# Mutations in a minibinder against glutathione transferase

The target was a bilaterian glutathione transferase: MEFGYWDIRGLAHPIRLLLEYTGTAYTDKRYVTGEAPNYDKSEWLDVKEKLGLPFPNLPYLLDGDVKLTQSNTIMRYIAMKHGLCGKTEKEQINVSFMENVVMDFRMGLVTIVYNPNFETLKGPYLENLPIHLKRFSNFLGERSWFAGDNITYADFLVYDILDLHSSRNNLPK

The starting minibinder had the sequence: MIFDRLLKHFDKLYDALKERDSEGLKELLEMLRSQGTFRKFLSKVDNNPDSSEEIIVYFSDDDDLFADEFFDDF

Predicted structure:
């Protein structure tokens, strides 16, 4: 099994956590960009179309004849092999629900952090942050795990995105 | 505080990860915040939702957040 991504945290962190948690043997293929301002991507671009991926992108997973992109699908693929996709229909629905909610939340963060107008956008973003966190807390409720009684890959996704929001208290730029 | 449930979940998953005791997990767990840091974060959010000392997320292409899947130029 080969997992490929940039040599950064990004979308890979919950996937790497899940791979290690499940004891899955894998090759961690990391692609490096060139320095600013060019951010040369040739290490990835030179192989992108040669891996047999139906929809080439990072992250990817290669496992024999299985060739995947889409980070949530990669999470689900690993989790299916280890019974971490939910044991009931209700849990499976909650897992699917939470992976989409987390991706929306992540994309909200990514959009403002990389936006040239970050200084204008950060105030409104931070004002809404308690509301988003309260929704996660209320959804969890009294359950042991986000999907229900059983740990699933949804818990890894929520853990990662909440940790990302606590990563730094000050902005240097 | 109103985020006690999130803190309990954060701690629970951290403990479950730590029990695997793998070398790869040690590196990954070092990227995560300690329980005390996460509690401080949640307490700050609870007390100062609009403050000028707001929780500022800093990311670089090297470490924290790059969603190439959604920003791929190719």
């Amino acid at each position: 099994m080969e997992f490929g991504y940039w040599d950064i945290r990004g979308l890979a962190h919950p996937i790497r956590l899940l791979l290690e948690y499940t004891g899955t043997a894998y090759t961690d293929k990391r692609y490096v960009t060139g320095e600013a301002p060019n951010y040369d991507k040739s290490e990835w671009l030179d192989v992108k179309e040669k891996l047999g991926l139906p929809f080439p992108n990072l992250p990817y997973l290669l496992d024999g004849d299985v060739k995947l992109t889409q980070s949530n699908t990669i999470m689900r693929y690993i989790a299916m092999k280890h019974g971490l996709c939910g044991k009931t229909e209700k849990e499976q629905i909650n897992v699917s629900f939470m992976e989409n909610v987390v991706m929306d939340f992540r994309m909200g963060l990514v959009t403002i952090v990389y936006n040239p107008n970050f200084e204008t956008l950060k105030g409104p973003y931070l004002e809404n942050l308690p509301i988003h966190l309260k929704r996660f807390s209320n959804f969890l409720g009294e359950r042991s795990w986000f999907a229900g009684d059983n740990i699933t890959y949804a818990d890894f996704l929520v853990y990662d995105i909440l940790d990302l929001h606590s990563s730094r208290n000050n902005l240097p730029k | 505080m109103i985020f006690d449930r999130l803190l309990k979940h954060f701690d629970k998953l951290y403990d479950a990860l730590k029990e695997r005791d793998s070398e790869g997990l040690k590196e990954l767990l070092e990227m995560l915040r300690s329980q005390g840091t996460f509690r401080k974060f949640l307490s700050k959010v609870d007390n100062n939702p609009d403050s000028s000392e707001e929780i500022i997320v800093y990311f670089s292409d090297d470490d924290d957040l790059f969603a190439d899947e959604f920003f791929d130029d190719f």

All structures and outcomes described here were predicted by computation, and none was measured in an experiment.

## L6->F and F66->Y

The first variant enlarged binder L6, which lay against target L133, F136, S137 and L162, and added a hydroxyl to loop residue F66, which contacted target Y5 and I8. The modelled interface deteriorated sharply, and the starting design remained the parent. No reliable pose emerged, so crowding at position 6 was only one possible explanation.

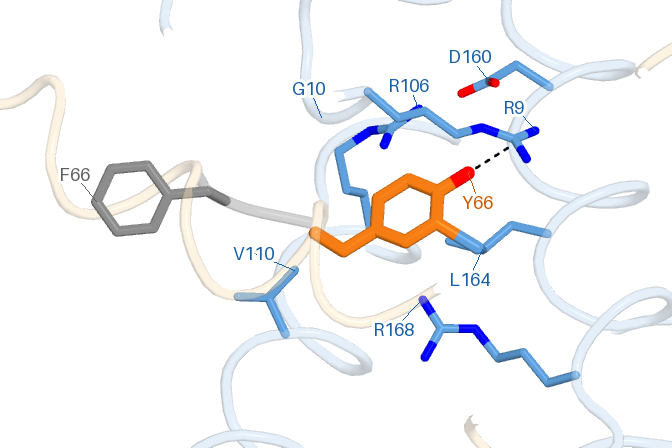
Binder F66->Y near target R106, V110 and L164, with the old side chain gray, the new one orange and target residues blue. Here and below, any dashes link polar atoms that lie close in one sampled model; only those that persist from model to model count as bonds in the text.

## H9->K, V57->P and D62->M

In the binder's first helix, H9 nestled against target L140, W145 and F146 and hydrogen-bonded to D155; binder V57 and D62 only grazed the target. Replacing all three was predicted to weaken binding greatly, and the parent was kept. The binder could not be placed with confidence. Lysine may have fitted the histidine site poorly, or proline may have disrupted the fourth helix.

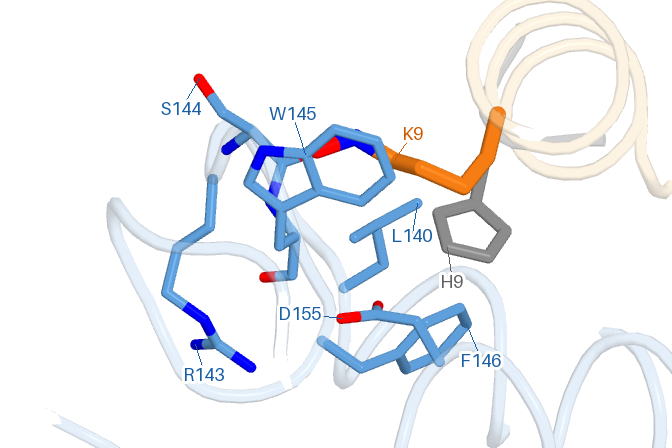
Binder H9->K among target L140, W145, F146 and D155.

## L32->N, T37->G and Y58->E

Binder loop residue L32 rested on target Y159 and D163. Binder T37 had no lasting contact, while Y58 met target R168 and L171. With the three mutations the modelled interface improved, and this variant became the parent. N32 hydrogen-bonded to target H13 and D163, whereas G37 and E58 made little or no contact. A small amide probably suited this polar spot better than leucine, although its effect was not isolated.

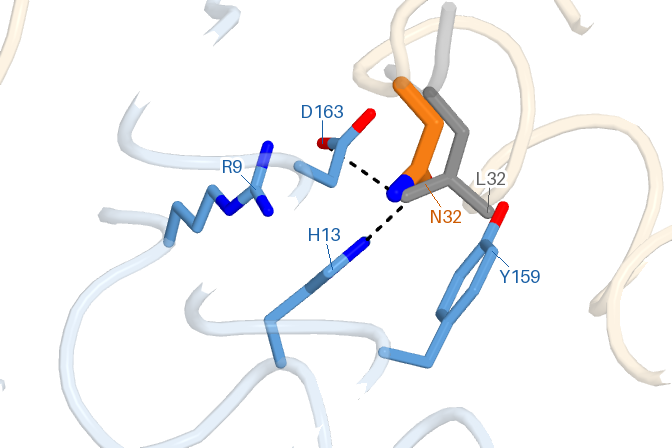
Binder L32->N beside target H13, Y159 and D163.

## D63->E, F70->L and D72->E

These mutations lay in the binder's tail, where D63 brushed target Y114, F70 lay on target L11, M103 and M107, and D72 touched target N57. Predicted binding was essentially unchanged, and the parent stayed. The backbones of E63 and L70 bonded to target Y114 and N57, respectively, while E72 had no stable partner. This suggested that the tail's exact contacts mattered little.

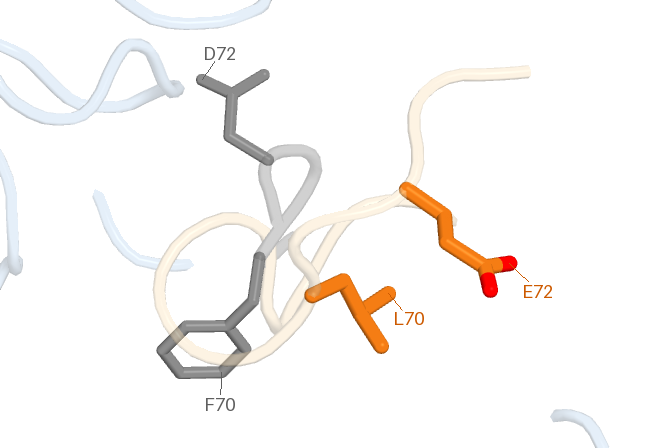
Binder F70->L and D72->E, with the old binder overlaid on the new pose and no target residue near enough to draw.

## M31->E, N32->W and V57->L

Binder M31 contacted target R9 and H13, next to N32 with its bonds to target H13 and D163. Binder V57 touched target L126. A large deterioration of the modelled interface followed their replacement, and the variant was dropped. In a shifted pose, L57 reached target K122, Y125 and L126, but E31 disengaged and W32 kept only target Y159. Tryptophan was plausibly too bulky for the asparagine's site.

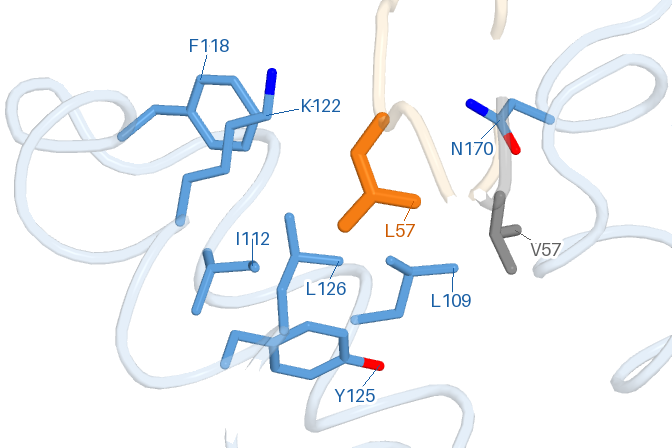
Binder V57->L near target K122, Y125 and L126, with the old binder overlaid on the new pose.

## F3->L and F10->E

Two binder rings were replaced: F3, against target L133 and K134, and first-helix F10, against target Y159 and D163. The pair was predicted to weaken binding and was not retained. L3 kept the same partners, whereas E10 still touched Y159 but brought a negative charge close to D163, making repulsion a likely contributor.

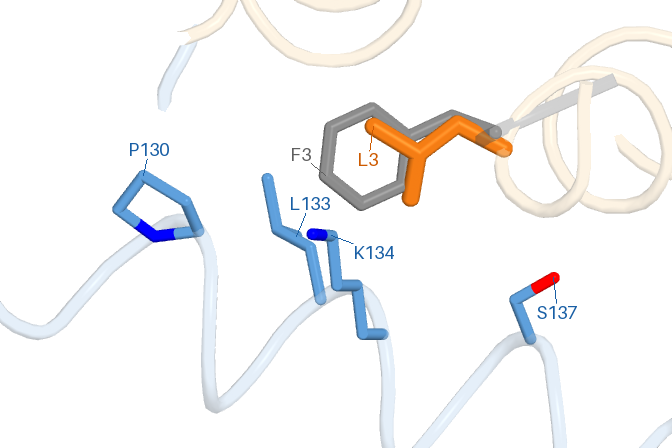
Binder F3->L beside target P130, L133 and K134.

## F10->V, L25->E and A67->N

This variant shrank binder F10, beside target Y159 and D163, and charged second-helix L25, which lay on target L17 and E20. Binder A67 had no regular partner. The modelled interface deteriorated severely, leaving the parent in place. The pose moved, and although N67 found target Y114, V10 lost target D163 and E25 retained only target E20. Reduced packing and neighbouring acids could both have been costly.

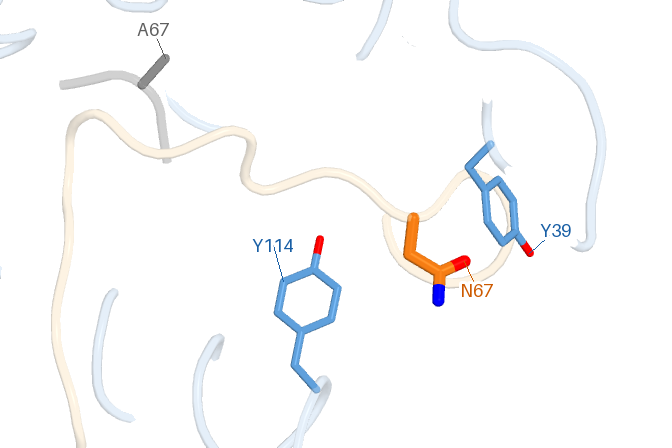
Binder A67->N near target Y39 and Y114, with the old binder overlaid on the new pose.

## F3->I, N32->K and L65->P

In the parent, F3 touched target L133 and K134, N32 bridged target H13 and D163, and L65 skimmed target R168. Weaker binding was predicted for the variant, which was set aside. The binder shifted, I3 kept only target L133, and neither K32 nor P65 held a contact. As with tryptophan, losing the asparagine's hydrogen bonds offered a plausible reason.

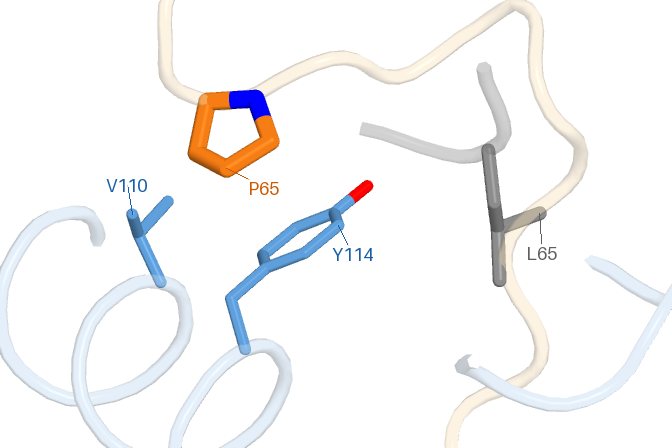
Binder L65->P near target V110 and Y114, with the old binder overlaid on the new pose.

## R5->K, F10->Y and K12->R

Along the binder's first helix, R5 formed a salt bridge with target E142, F10 lay on target Y159 and D163, and K12 contacted target S144 and W145. Together the mutations were predicted to strengthen binding, and all were carried forward. K5 and R12 kept their predecessors' partners, while Y10 added a hydrogen bond to target D163. Retaining the ring while offering the acid a donor may have explained the gain.

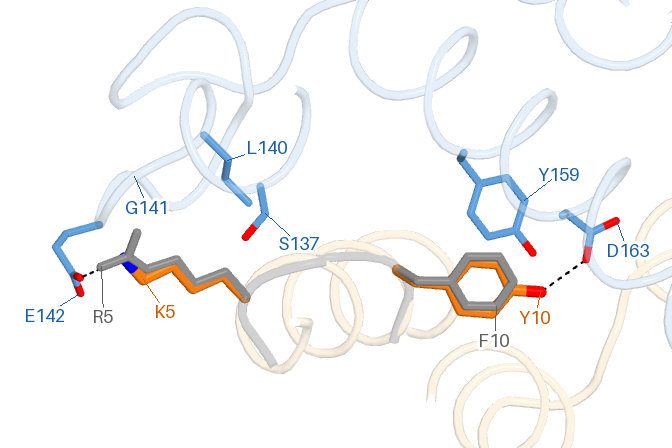
Binder R5->K and F10->Y with target G141, E142, Y159 and D163.

## R33->Q, S52->L and S60->R

Binder loop residue R33 touched target S166 and S167 and bonded through its backbone to D163. In the fourth helix, binder S52 grazed target L126 and S60 had no stable contact. The modelled interface improved, giving a new parent. Q33 added a bond to the backbone of target S166, and R60 bonded to that of target V113 while lying against F118. L52 remained peripheral, but neighbouring E53 gained a salt bridge to target K122. The benefit may have been shared among these contacts.

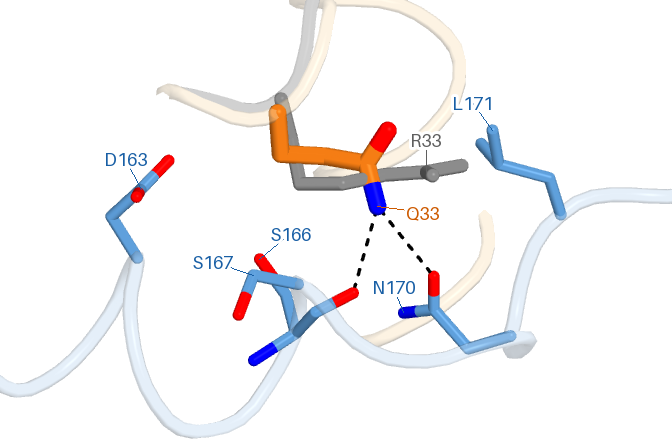
Binder R33->Q beside target D163, S166 and L171.

## F41->D and D62->L

From the binder's third helix, F41 pressed against target L133, H165 and S166; binder D62 by now formed a salt bridge with target R168. The variant was predicted to bind far more weakly and was discarded. D41 held no contact, and L62 merely brushed target R9. Putting a charge in place of a packed ring probably hurt, as may the lost salt bridge.

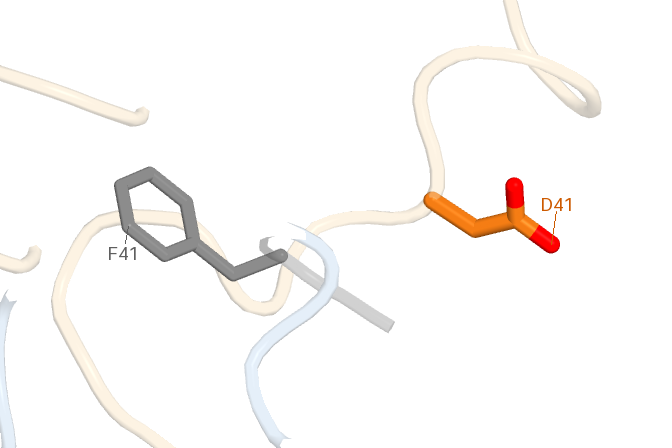
Binder F41->D, with the old binder overlaid on the new pose and no target residue within drawing range.

## R12->E, L25->Q and F41->L

Binder R12 lay along target S144 and W145, L25 on target L17 and E20, and F41 on target L133, H165 and S166. Mutating them made the modelled interface deteriorate greatly, so the parent stood. E12 scarcely reached its partners, Q25 exchanged packing on target L17 for a bond to its backbone, and L41 lost target L133. Thinner packing at all three sites was a possible cause.

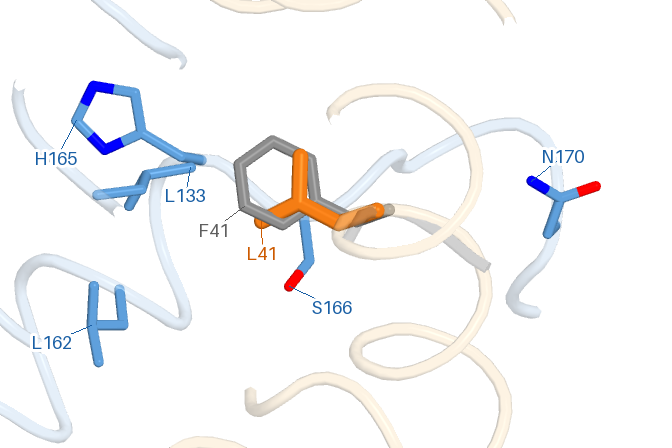
Binder F41->L among target L133, H165 and S166.

## M31->F, Q33->E and F38->L

Binder M31 touched target R9 and H13, Q33 bonded to target D163 and S166, and third-helix F38 covered target L162 and S166. Predicted binding weakened, and the mutations were not kept. L38 preserved its partners, but F31 lost target H13 and E33 lost its hydrogen bonds. Unlike glutamine, glutamate cannot donate to a backbone carbonyl, and target D163 may also have repelled it.

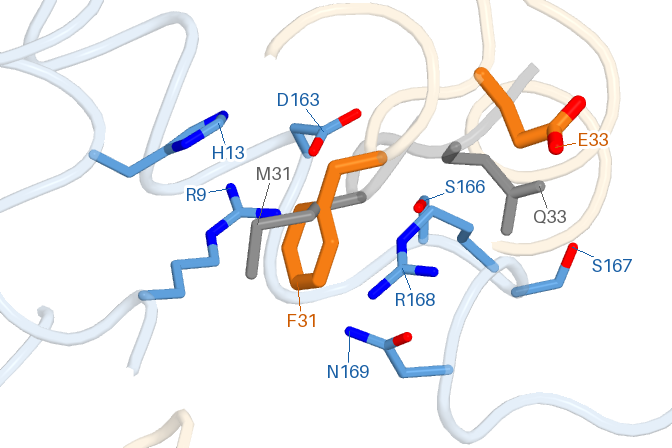
Binder Q33->E and M31->F with target R9, H13, D163 and S166.

## I56->L and D64->Q

In the fourth helix, binder I56 sat against target F118, Y125 and L126, while tail residue D64 lightly touched target I8. The modelled interface improved, and both mutations were adopted. L56 kept its partners and added target K122, Q64 met target Y39, and binder F66 gained target L164. Leucine's different branching may have fitted this largely hydrophobic patch better, though the tail could also have contributed.

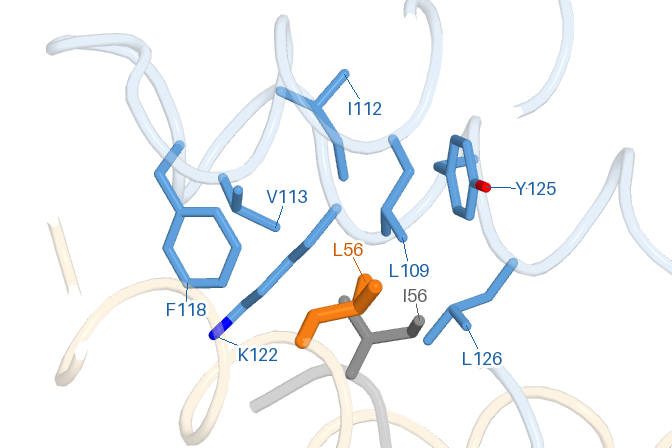
Binder I56->L against target F118, K122, Y125 and L126.

## Q33->Y and F59->W

Larger side chains replaced binder Q33, bonded to target D163 and S166, and F59, which lay on target L109, V113 and L164. The change was predicted to weaken binding, and the parent was retained. Y33 traded those bonds for one to the backbone of target R168; W59 bonded to the backbone of target L164 but lost L109. The new contacts apparently did not compensate for those displaced.

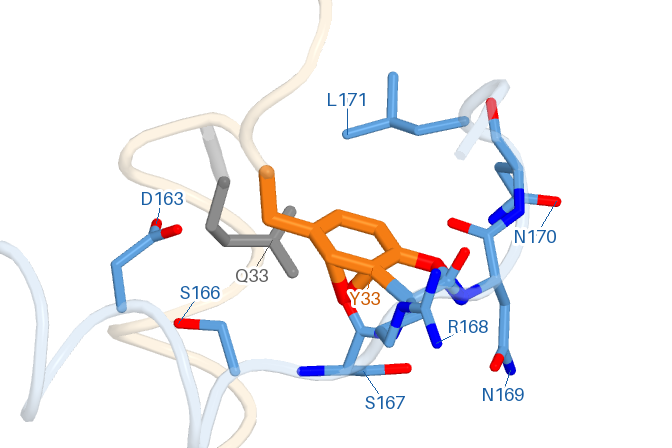
Binder Q33->Y near target D163, S166, R168 and L171.

## The resulting design and the target's preferences

The best design combined R5->K, F10->Y, K12->R, L32->N, R33->Q, T37->G, S52->L, I56->L, Y58->E, S60->R and D64->Q. Its interface was modelled with confidence and was greatly improved over the start.

Its sequence was: MIFDKLLKHYDRLYDALKERDSEGLKELLEMNQSQGGFRKFLSKVDNNPDSLEEILVEFRDDDQLFADEFFDDF

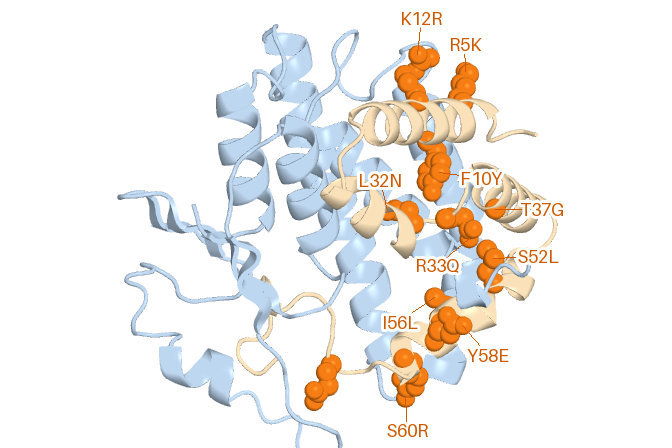
The final complex, with the target pale blue, the binder pale orange and side chains differing from the start as orange spheres.

Because mutations came in groups, preferences at single positions remained inferences. The predictions favored a hydrophobic binder face, with L6, L13, L17, L25 and L28 covering target L133, W145, F156, Y159 and L17, supported by rings at F3 and F41. They also favored keeping binder H9 beside target D155, with basic residues at positions 5 and 12. Around target D163 and S166, they preferred neutral hydrogen-bond donors: binder Y10, N32 and Q33. On the fourth helix, L56, F59 and R60 suited the patch around target V113, F118 and L126, while the tail tolerated some change.

The predictions disfavored variants with acids at binder positions 10, 12, 25, 31, 33 or 41, smaller side chains at 3, 10 or 41, or bulky replacements for N32 and Q33.